# Nanobody design against a Myxococcia 6-carboxy-5,6,7,8-tetrahydropterin synthase

A glutamate projects from a helix at this site on 6-carboxy-5,6,7,8-tetrahydropterin synthase from Myxococcia, its negative charge set among hydrophobic side chains and arginines. The starting nanobody met this surface with its three CDR loops and part of its framework. All structures and binding outcomes here were computed, and none was checked by experiment.

Target sequence: MFEVSVQTTISASHRLRGHQGKCEKLHGHNWRIEATAGREELDGLGMVVDFSIFRQMLKEATASFDHTDLNGLPEFERVNPSSENLARIVYERLRPRLARGGVRLLRVTVWETEGSAAVYHEEE

Starting nanobody: QVQLQESGGGLVQAGGSLRLSCAASGSILSRGILTWYRQAPGKQREWVATMYNEDWIDYASSVEGRFTLSRDNAKNTVYLQMNSLKPEDTAVYYCNLYLDDDQYWGQGTQVTVSS

Predicted complex (target, then binder):
Amino acid sequence: MFEVSVQTTISASHRLRGHQGKCEKLHGHNWRIEATAGREELDGLGMVVDFSIFRQMLKEATASFDHTDLNGLPEFERVNPSSENLARIVYERLRPRLARGGVRLLRVTVWETEGSAAVYHEEE
Amino acid sequence: QVQLQESGGGLVQAGGSLRLSCAASGSILSRGILTWYRQAPGKQREWVATMYNEDWIDYASSVEGRFTLSRDNAKNTVYLQMNSLKPEDTAVYYCNLYLDDDQYWGQGTQVTVSS
Repeated sequence: MFEVSVQTTISASHRLRGHQGKCEKLHGHNWRIEATAGREELDGLGMVVDFSIFRQMLKEATASFDHTDLNGLPEFERVNPSSENLARIVYERLRPRLARGGVRLLRVTVWETEGSAAVYHEEE
Repeated sequence: QVQLQESGGGLVQAGGSLRLSCAASGSILSRGILTWYRQAPGKQREWVATMYNEDWIDYASSVEGRFTLSRDNAKNTVYLQMNSLKPEDTAVYYCNLYLDDDQYWGQGTQVTVSS
């Protein structure tokens, strides 16, 4: 299997309701969001998917979060805007669009810091 | 120096139609990925539709079946045909071109759909 990855960054604020610590206070992050796609056999151009297309699709899937307070968004009315939930929502947005192009989305990785990431993927 | 200009916005009654245009200097629209976004007052920016190439056009679920992207290469213009408009479609619509690792934005065109 061949894998390719693209990434984008969003800047947003959030708080984790009910955490009872510093994460419950509103604070900001520059999240790095990475999507990984795969194919068993490459296409006629020798690719999994064009990097420019894949990167733009990732930017589209994350655009509603950038420069916002995540806690004020409809997606986060009933769930905390954690890195785990960000990863899942981006995955759910990307997967069907990549599938229309015959490309399998493998996972979304959300880096909250250089040393801390959450990953979402479906079970095989 | 890439410049994008949106046009075709206006006031329309619910159920009506508008056609937005995004024009660029030079023949660059066929070389890049063209995307429409929209943003209503007090709301997050929302992706609407993208032409990755002539064979791969994608739409947000909220507009699929009602909006259609097309391109006129002779006029170096991409069109967004918006049919069956709803008040929820009220927003400033922006075109974006992704070309050679750069992003270019138009200034936006207002669409207002009255109930």

Residues are numbered sequentially along each chain, not by an antibody scheme. Each change was made to the nanobody, on the running best, which at first was the starting design.

## 1. Tyr98→Leu

Tyr98, in CDR3, lay against the target's Ser52 and Gln56 and hydrogen-bonded to its Arg55. With leucine there, computed binding went down. The new side chain only grazed Ser52 and Gln56, and the bond to Arg55 was gone. This polar patch probably suited tyrosine's reach and hydroxyl better than a short hydrocarbon.

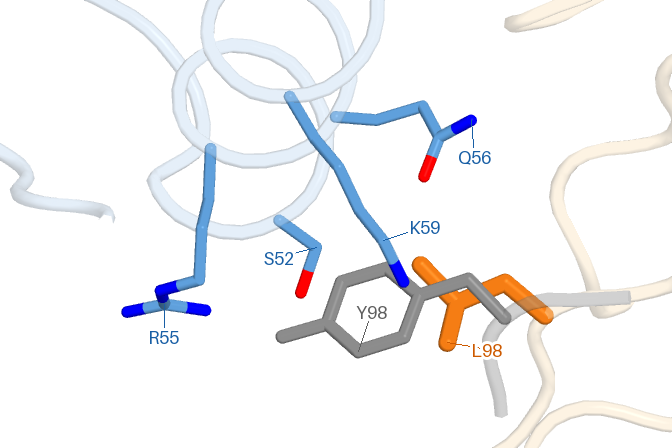
Tyr98→Leu near the target's Ser52, Arg55, Gln56 and Lys59, with the old side chain gray, the new one orange and target residues blue. Each close-up shows one of several predicted models, with close polar atoms joined by dashes; the text counts only contacts that most of the models share.

## 2. Thr50→Val

In CDR2, Thr50 packed against the target's Glu60 and hydrogen-bonded to it. The valine variant ranked lower than the starting design. It lost contact with Glu60 and merely brushed the target's Arg97. Valine has nearly threonine's shape, with a methyl replacing the hydroxyl, so the missing hydrogen bond was the likely cost.

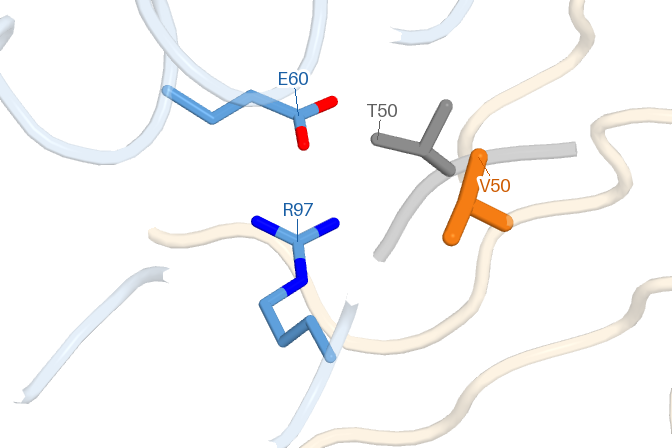
Thr50→Val beside the target's Glu60 and Arg97.

## 3. Tyr98→Trp

A larger aromatic replaced the tyrosine that touched the target's Ser52, Arg55 and Gln56. This was predicted to diminish binding sharply. No reliable binding arrangement emerged, leaving no contacts to interpret. Tryptophan may have been too bulky, and it lacks the hydroxyl that could reach Arg55.

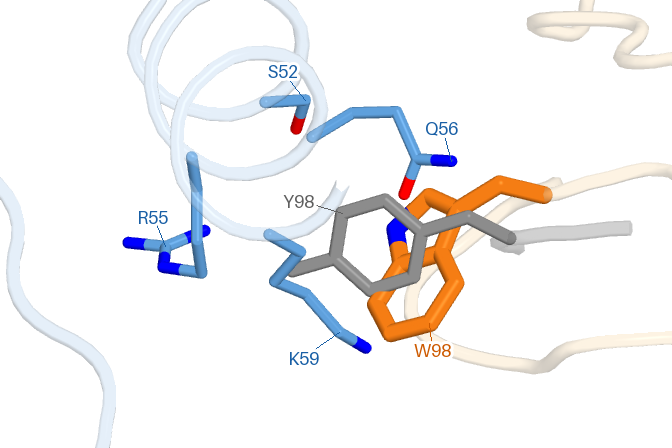
Tyr98→Trp with the target's Ser52, Arg55, Gln56 and Lys59.

## 4. Thr35→Asn

Thr35 of CDR1 formed hydrogen bonds with the target's Gln56 and Glu60, and also rested against the glutamate. Asparagine proved far inferior by the score, and the complex could not be modelled with confidence. An amide can also hydrogen-bond, but its different reach and shape may not have fitted the space threonine occupied.

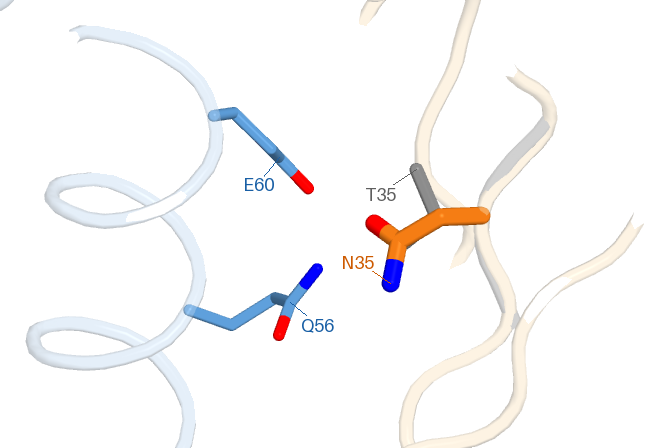
Thr35→Asn laid onto the earlier design's pose, beside the target's Gln56 and Glu60.

## 5. Thr50→Ile

Isoleucine took the place of the threonine bonded to the target's Glu60. Computed binding fell, and the nanobody's placement became uncertain. Like valine, isoleucine keeps threonine's branching but offers a carboxylate no hydrogen bond, which again pointed to the hydroxyl.

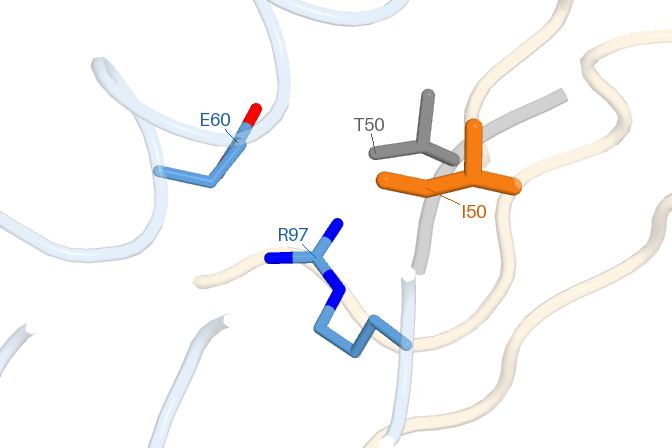
Thr50→Ile near the target's Glu60 and Arg97.

## 6. Tyr52→Gly

The ring of CDR2's Tyr52 covered the target's Ile53, Gln56 and Met57, and the residue hydrogen-bonded to Glu60 and Arg97. The glycine variant ranked far lower, with no dependable pose. Removing the side chain presumably sacrificed packing and polar contacts together, and may also have loosened the loop.

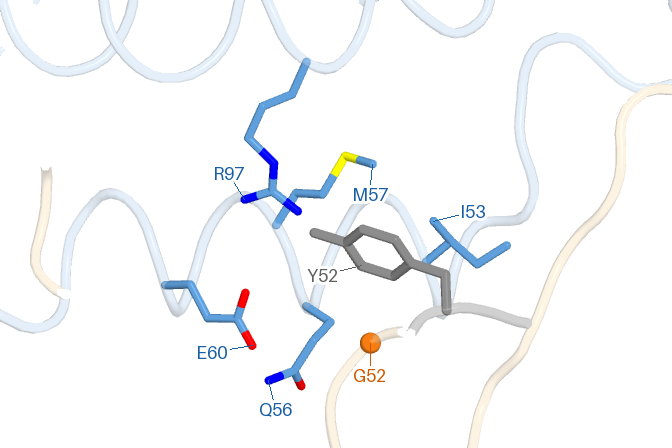
Tyr52→Gly among the target's Ile53, Gln56, Met57, Glu60 and Arg97.

## 7. Asn96→Gly

Asn96, in CDR3, made only glancing contact with the target's Gln56. Glycine was predicted to boost binding, and this design became the running best. Gly96 had no consistent contact with the target, so the contacts did not explain the gain. Losing the side chain may have relieved crowding or let the loop settle differently.

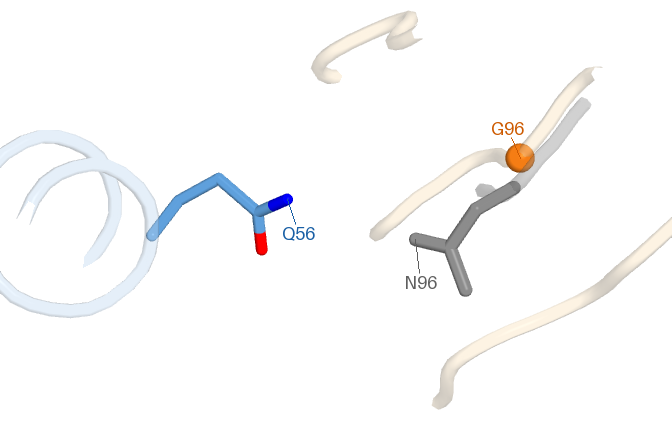
Asn96→Gly next to the target's Gln56.

## 8. Tyr98→Trp

This change was now made alongside Gly96, in a design where Tyr98 packed against the target's Ser52. The result was inferior to the running best by the score. Tryptophan skimmed the target's Ser52, Arg55, Gln56 and Lys59, while the nanobody's Gln44 shifted from the target's Ser64 and Leu73 to its Thr68. The larger ring apparently found no snug fit, so Tyr98 stayed.

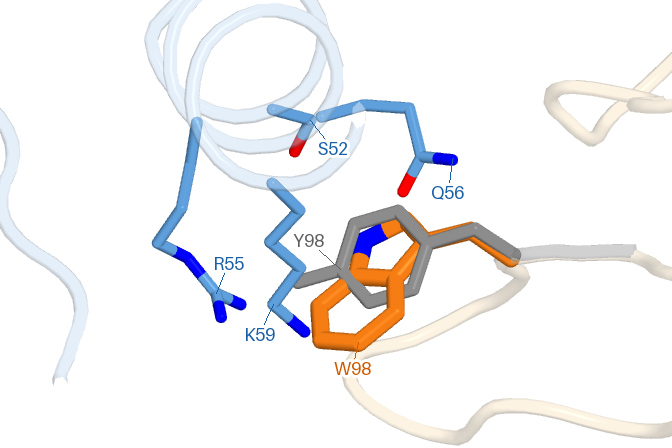
Tyr98→Trp in the Gly96 design, with the target's Ser52, Arg55, Gln56 and Lys59.

## 9. Asp58→Asn

Asp58, in CDR2, packed against the target's Arg97 and formed salt bridges with Arg97 and Arg100. Computed binding went up with the neutral amide, and Asn58 joined Gly96 in the running best.

Asn58 gave up the salt bridges but kept the packing and hydrogen-bonded to the backbone of Arg97. The nanobody's Trp56 also gained a bond to that backbone and packed against the target's Leu98. The nanobody's Tyr52 gained packing on Glu60 while losing its packing on Gln56 and its bond to Arg97, and its Gln44 left the target's Leu73. Unlike aspartate, asparagine can donate a hydrogen bond to a backbone carbonyl. That bond and the reseating of CDR2 plausibly outweighed the salt bridges, which often contribute little when exposed to water.

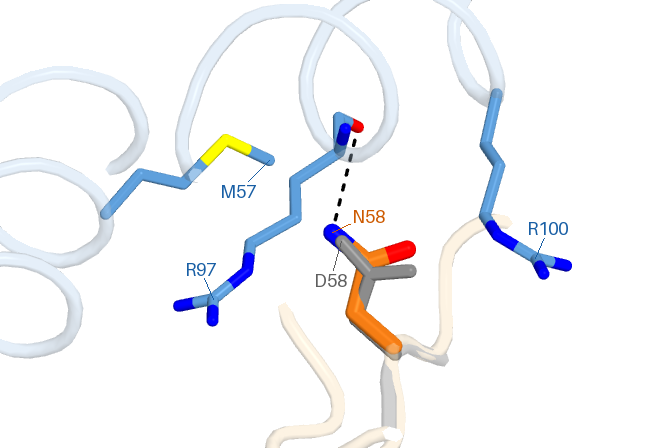
Asp58→Asn beside the target's Met57, Arg97 and Arg100.

## 10. Asn58→Tyr

Tyrosine replaced the asparagine that lay against the target's Arg97 and bonded to its backbone. The design ranked far below the running best. The ring packed against the target's Pro96, Arg97 and Arg100, but the backbone bond disappeared, as did the packing of the nanobody's Tyr98 on the target's Gln56. Broader contact seemed a poor substitute for a compact, well-placed polar group.

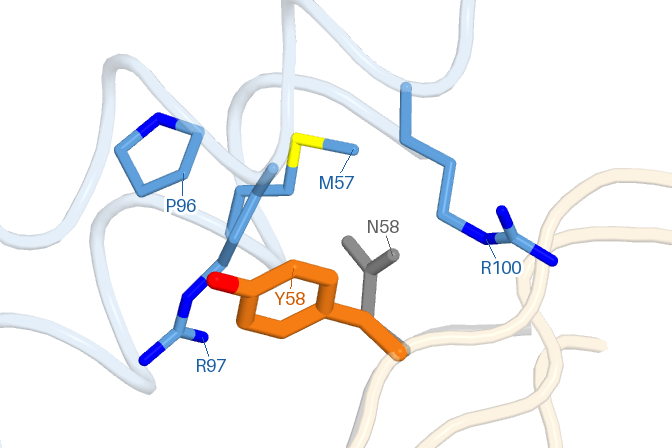
Asn58→Tyr with the target's Met57, Pro96, Arg97 and Arg100.

## 11. Thr50→Lys

Thr50, still packed against and bonded to the target's Glu60, was exchanged for a positively charged residue. Computed binding dropped steeply, and no trustworthy pose was found. Lysine could in principle pair with glutamate, but it was probably too long for a position that a short hydroxyl-bearing side chain already bridged.

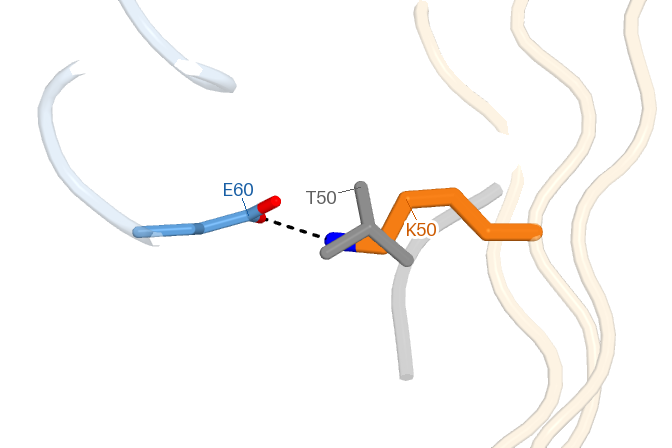
Thr50→Lys next to the target's Glu60.

## 12. Tyr52→Met

In the running best, Tyr52 packed against the target's Ile53, Met57 and Glu60 and hydrogen-bonded to the glutamate. Methionine was predicted to diminish binding greatly, and the pose was left unresolved. A flexible hydrophobic chain apparently could not stand in for a flat ring carrying a hydroxyl.

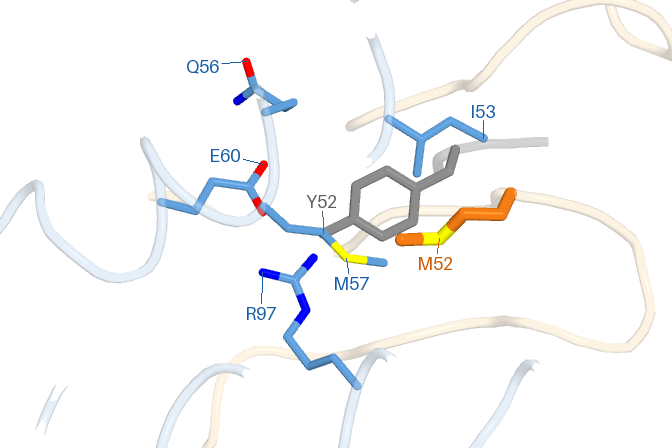
Tyr52→Met among the target's Ile53, Gln56, Met57, Glu60 and Arg97.

## 13. Tyr52→Asn

A small polar residue replaced the same tyrosine, which spanned the target's Ile53, Met57 and Glu60. This variant was far inferior by the score and had no convincing docked position. Together with glycine and methionine, it suggested that the position needed ring packing and a hydrogen bond at tyrosine's reach, though no variant separated the two.

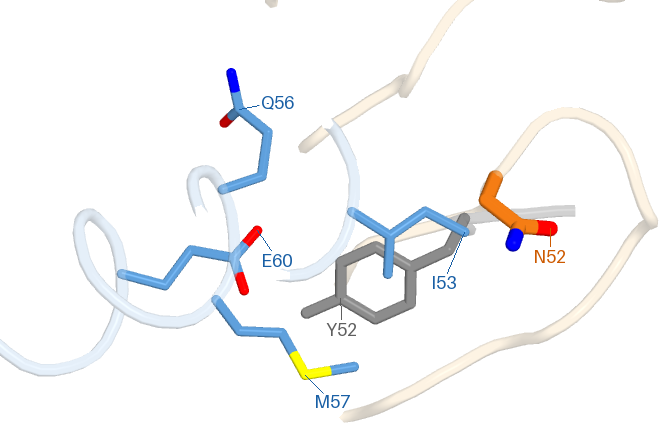
Tyr52→Asn laid onto the earlier design's pose, with the target's Ile53, Gln56, Met57 and Glu60.

## 14. Trp56→Gln

Trp56 of CDR2 nestled against the target's Val49, Ile53, Met57, Leu98 and Gly101 and hydrogen-bonded to the backbone of Arg97. With glutamine, computed binding went down by a wide margin, and the model gave no secure placement. Glutamine can donate a hydrogen bond, but probably left much of this hydrophobic patch uncovered.

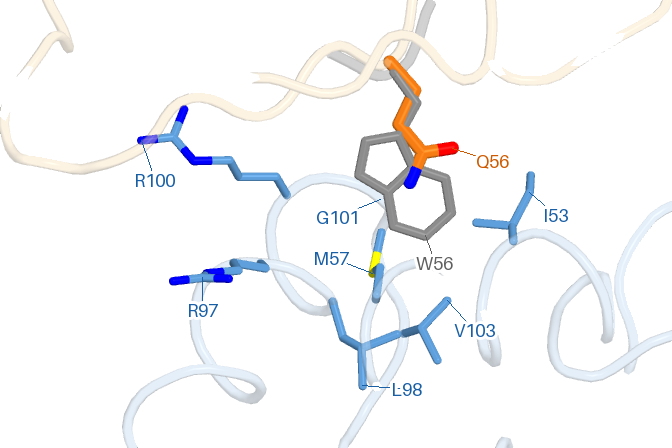
Trp56→Gln laid onto the earlier design's pose, near the target's Ile53, Met57, Arg97, Leu98, Arg100, Gly101 and Val103.

## 15. Trp56→Asp

Aspartate replaced the tryptophan that covered the target's hydrophobic patch and bonded to its Arg97 backbone. The variant ranked much lower, again without a reliable pose. Despite the target's nearby arginines, a small charged group was likely a poor match for this nonpolar surface.

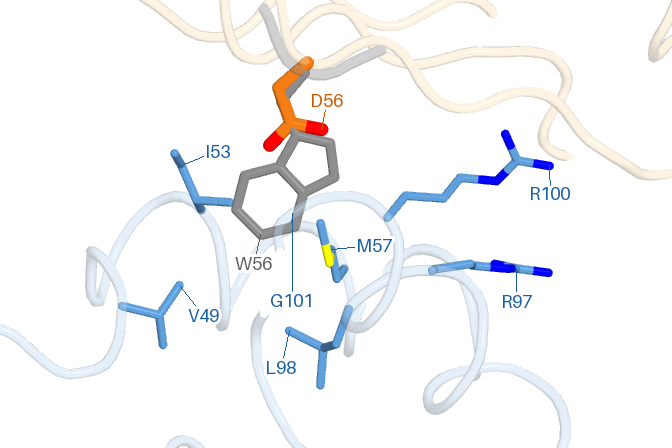
Trp56→Asp laid onto the earlier design's pose, near the target's Val49, Ile53, Met57, Arg97, Leu98, Arg100 and Gly101.

## 16. Asn58→His

Histidine was tried in place of the asparagine that packed against the target's Arg97 and bonded to its backbone. The change was predicted to diminish binding heavily. His58 still touched Arg97 but made no backbone bond. As with tyrosine, a ring probably could not place a donor where the amide had.

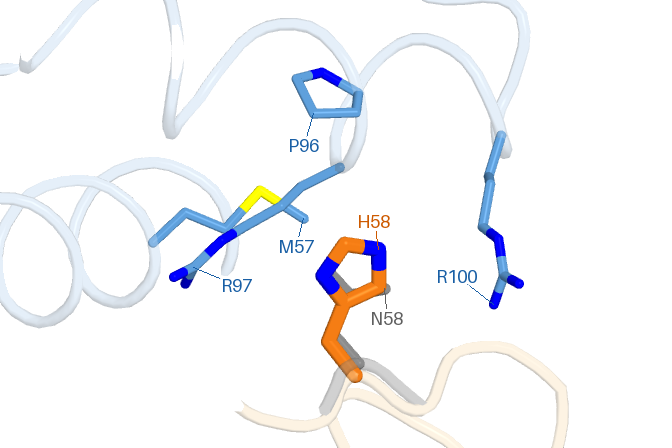
Asn58→His beside the target's Met57, Pro96, Arg97 and Arg100.

## The best design and what the target wants

The best design carried Asp58→Asn + Asn96→Gly. It ranked far higher than the start, and its interface was predicted with confidence.

Final nanobody: QVQLQESGGGLVQAGGSLRLSCAASGSILSRGILTWYRQAPGKQREWVATMYNEDWINYASSVEGRFTLSRDNAKNTVYLQMNSLKPEDTAVYYCGLYLDDDQYWGQGTQVTVSS

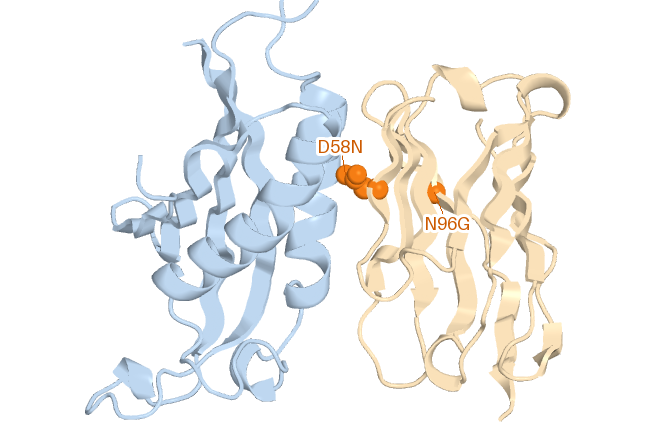
The whole final complex, with the target pale blue, the nanobody pale orange and the side chains that differ from the start shown as orange spheres.

The predictions favored an interface built on the nanobody's CDR2. The target's Glu60 was best served by the hydroxyls of Thr50 and Tyr52, with the tyrosine ring also covering the target's Ile53 and Met57. The adjoining hydrophobic patch favored the large aromatic Trp56. At nanobody position 58, a compact amide bonded to the target's Arg97 backbone did better than an acid or a ring.

Elsewhere on the nanobody, the predictions favored glycine over asparagine at 96 and tyrosine at 98, facing the target's Arg55 and Gln56. Threonine beat asparagine at 35, although it was not among the final design's contacts. The nanobody's Ile33, Tyr37, Gln44 and Trp47 added packing, and its Glu64 paired with the target's Arg100, but these positions were never varied.

On the nanobody, the computed results argued against hydrophobic or long replacements at 50, smaller nonaromatic residues at 52 and 56, rings at 58, and leucine or tryptophan at 98. They also warned against choosing side chains by charge alone: neither a lysine near the target's glutamate nor an aspartate near its arginines was the favored choice.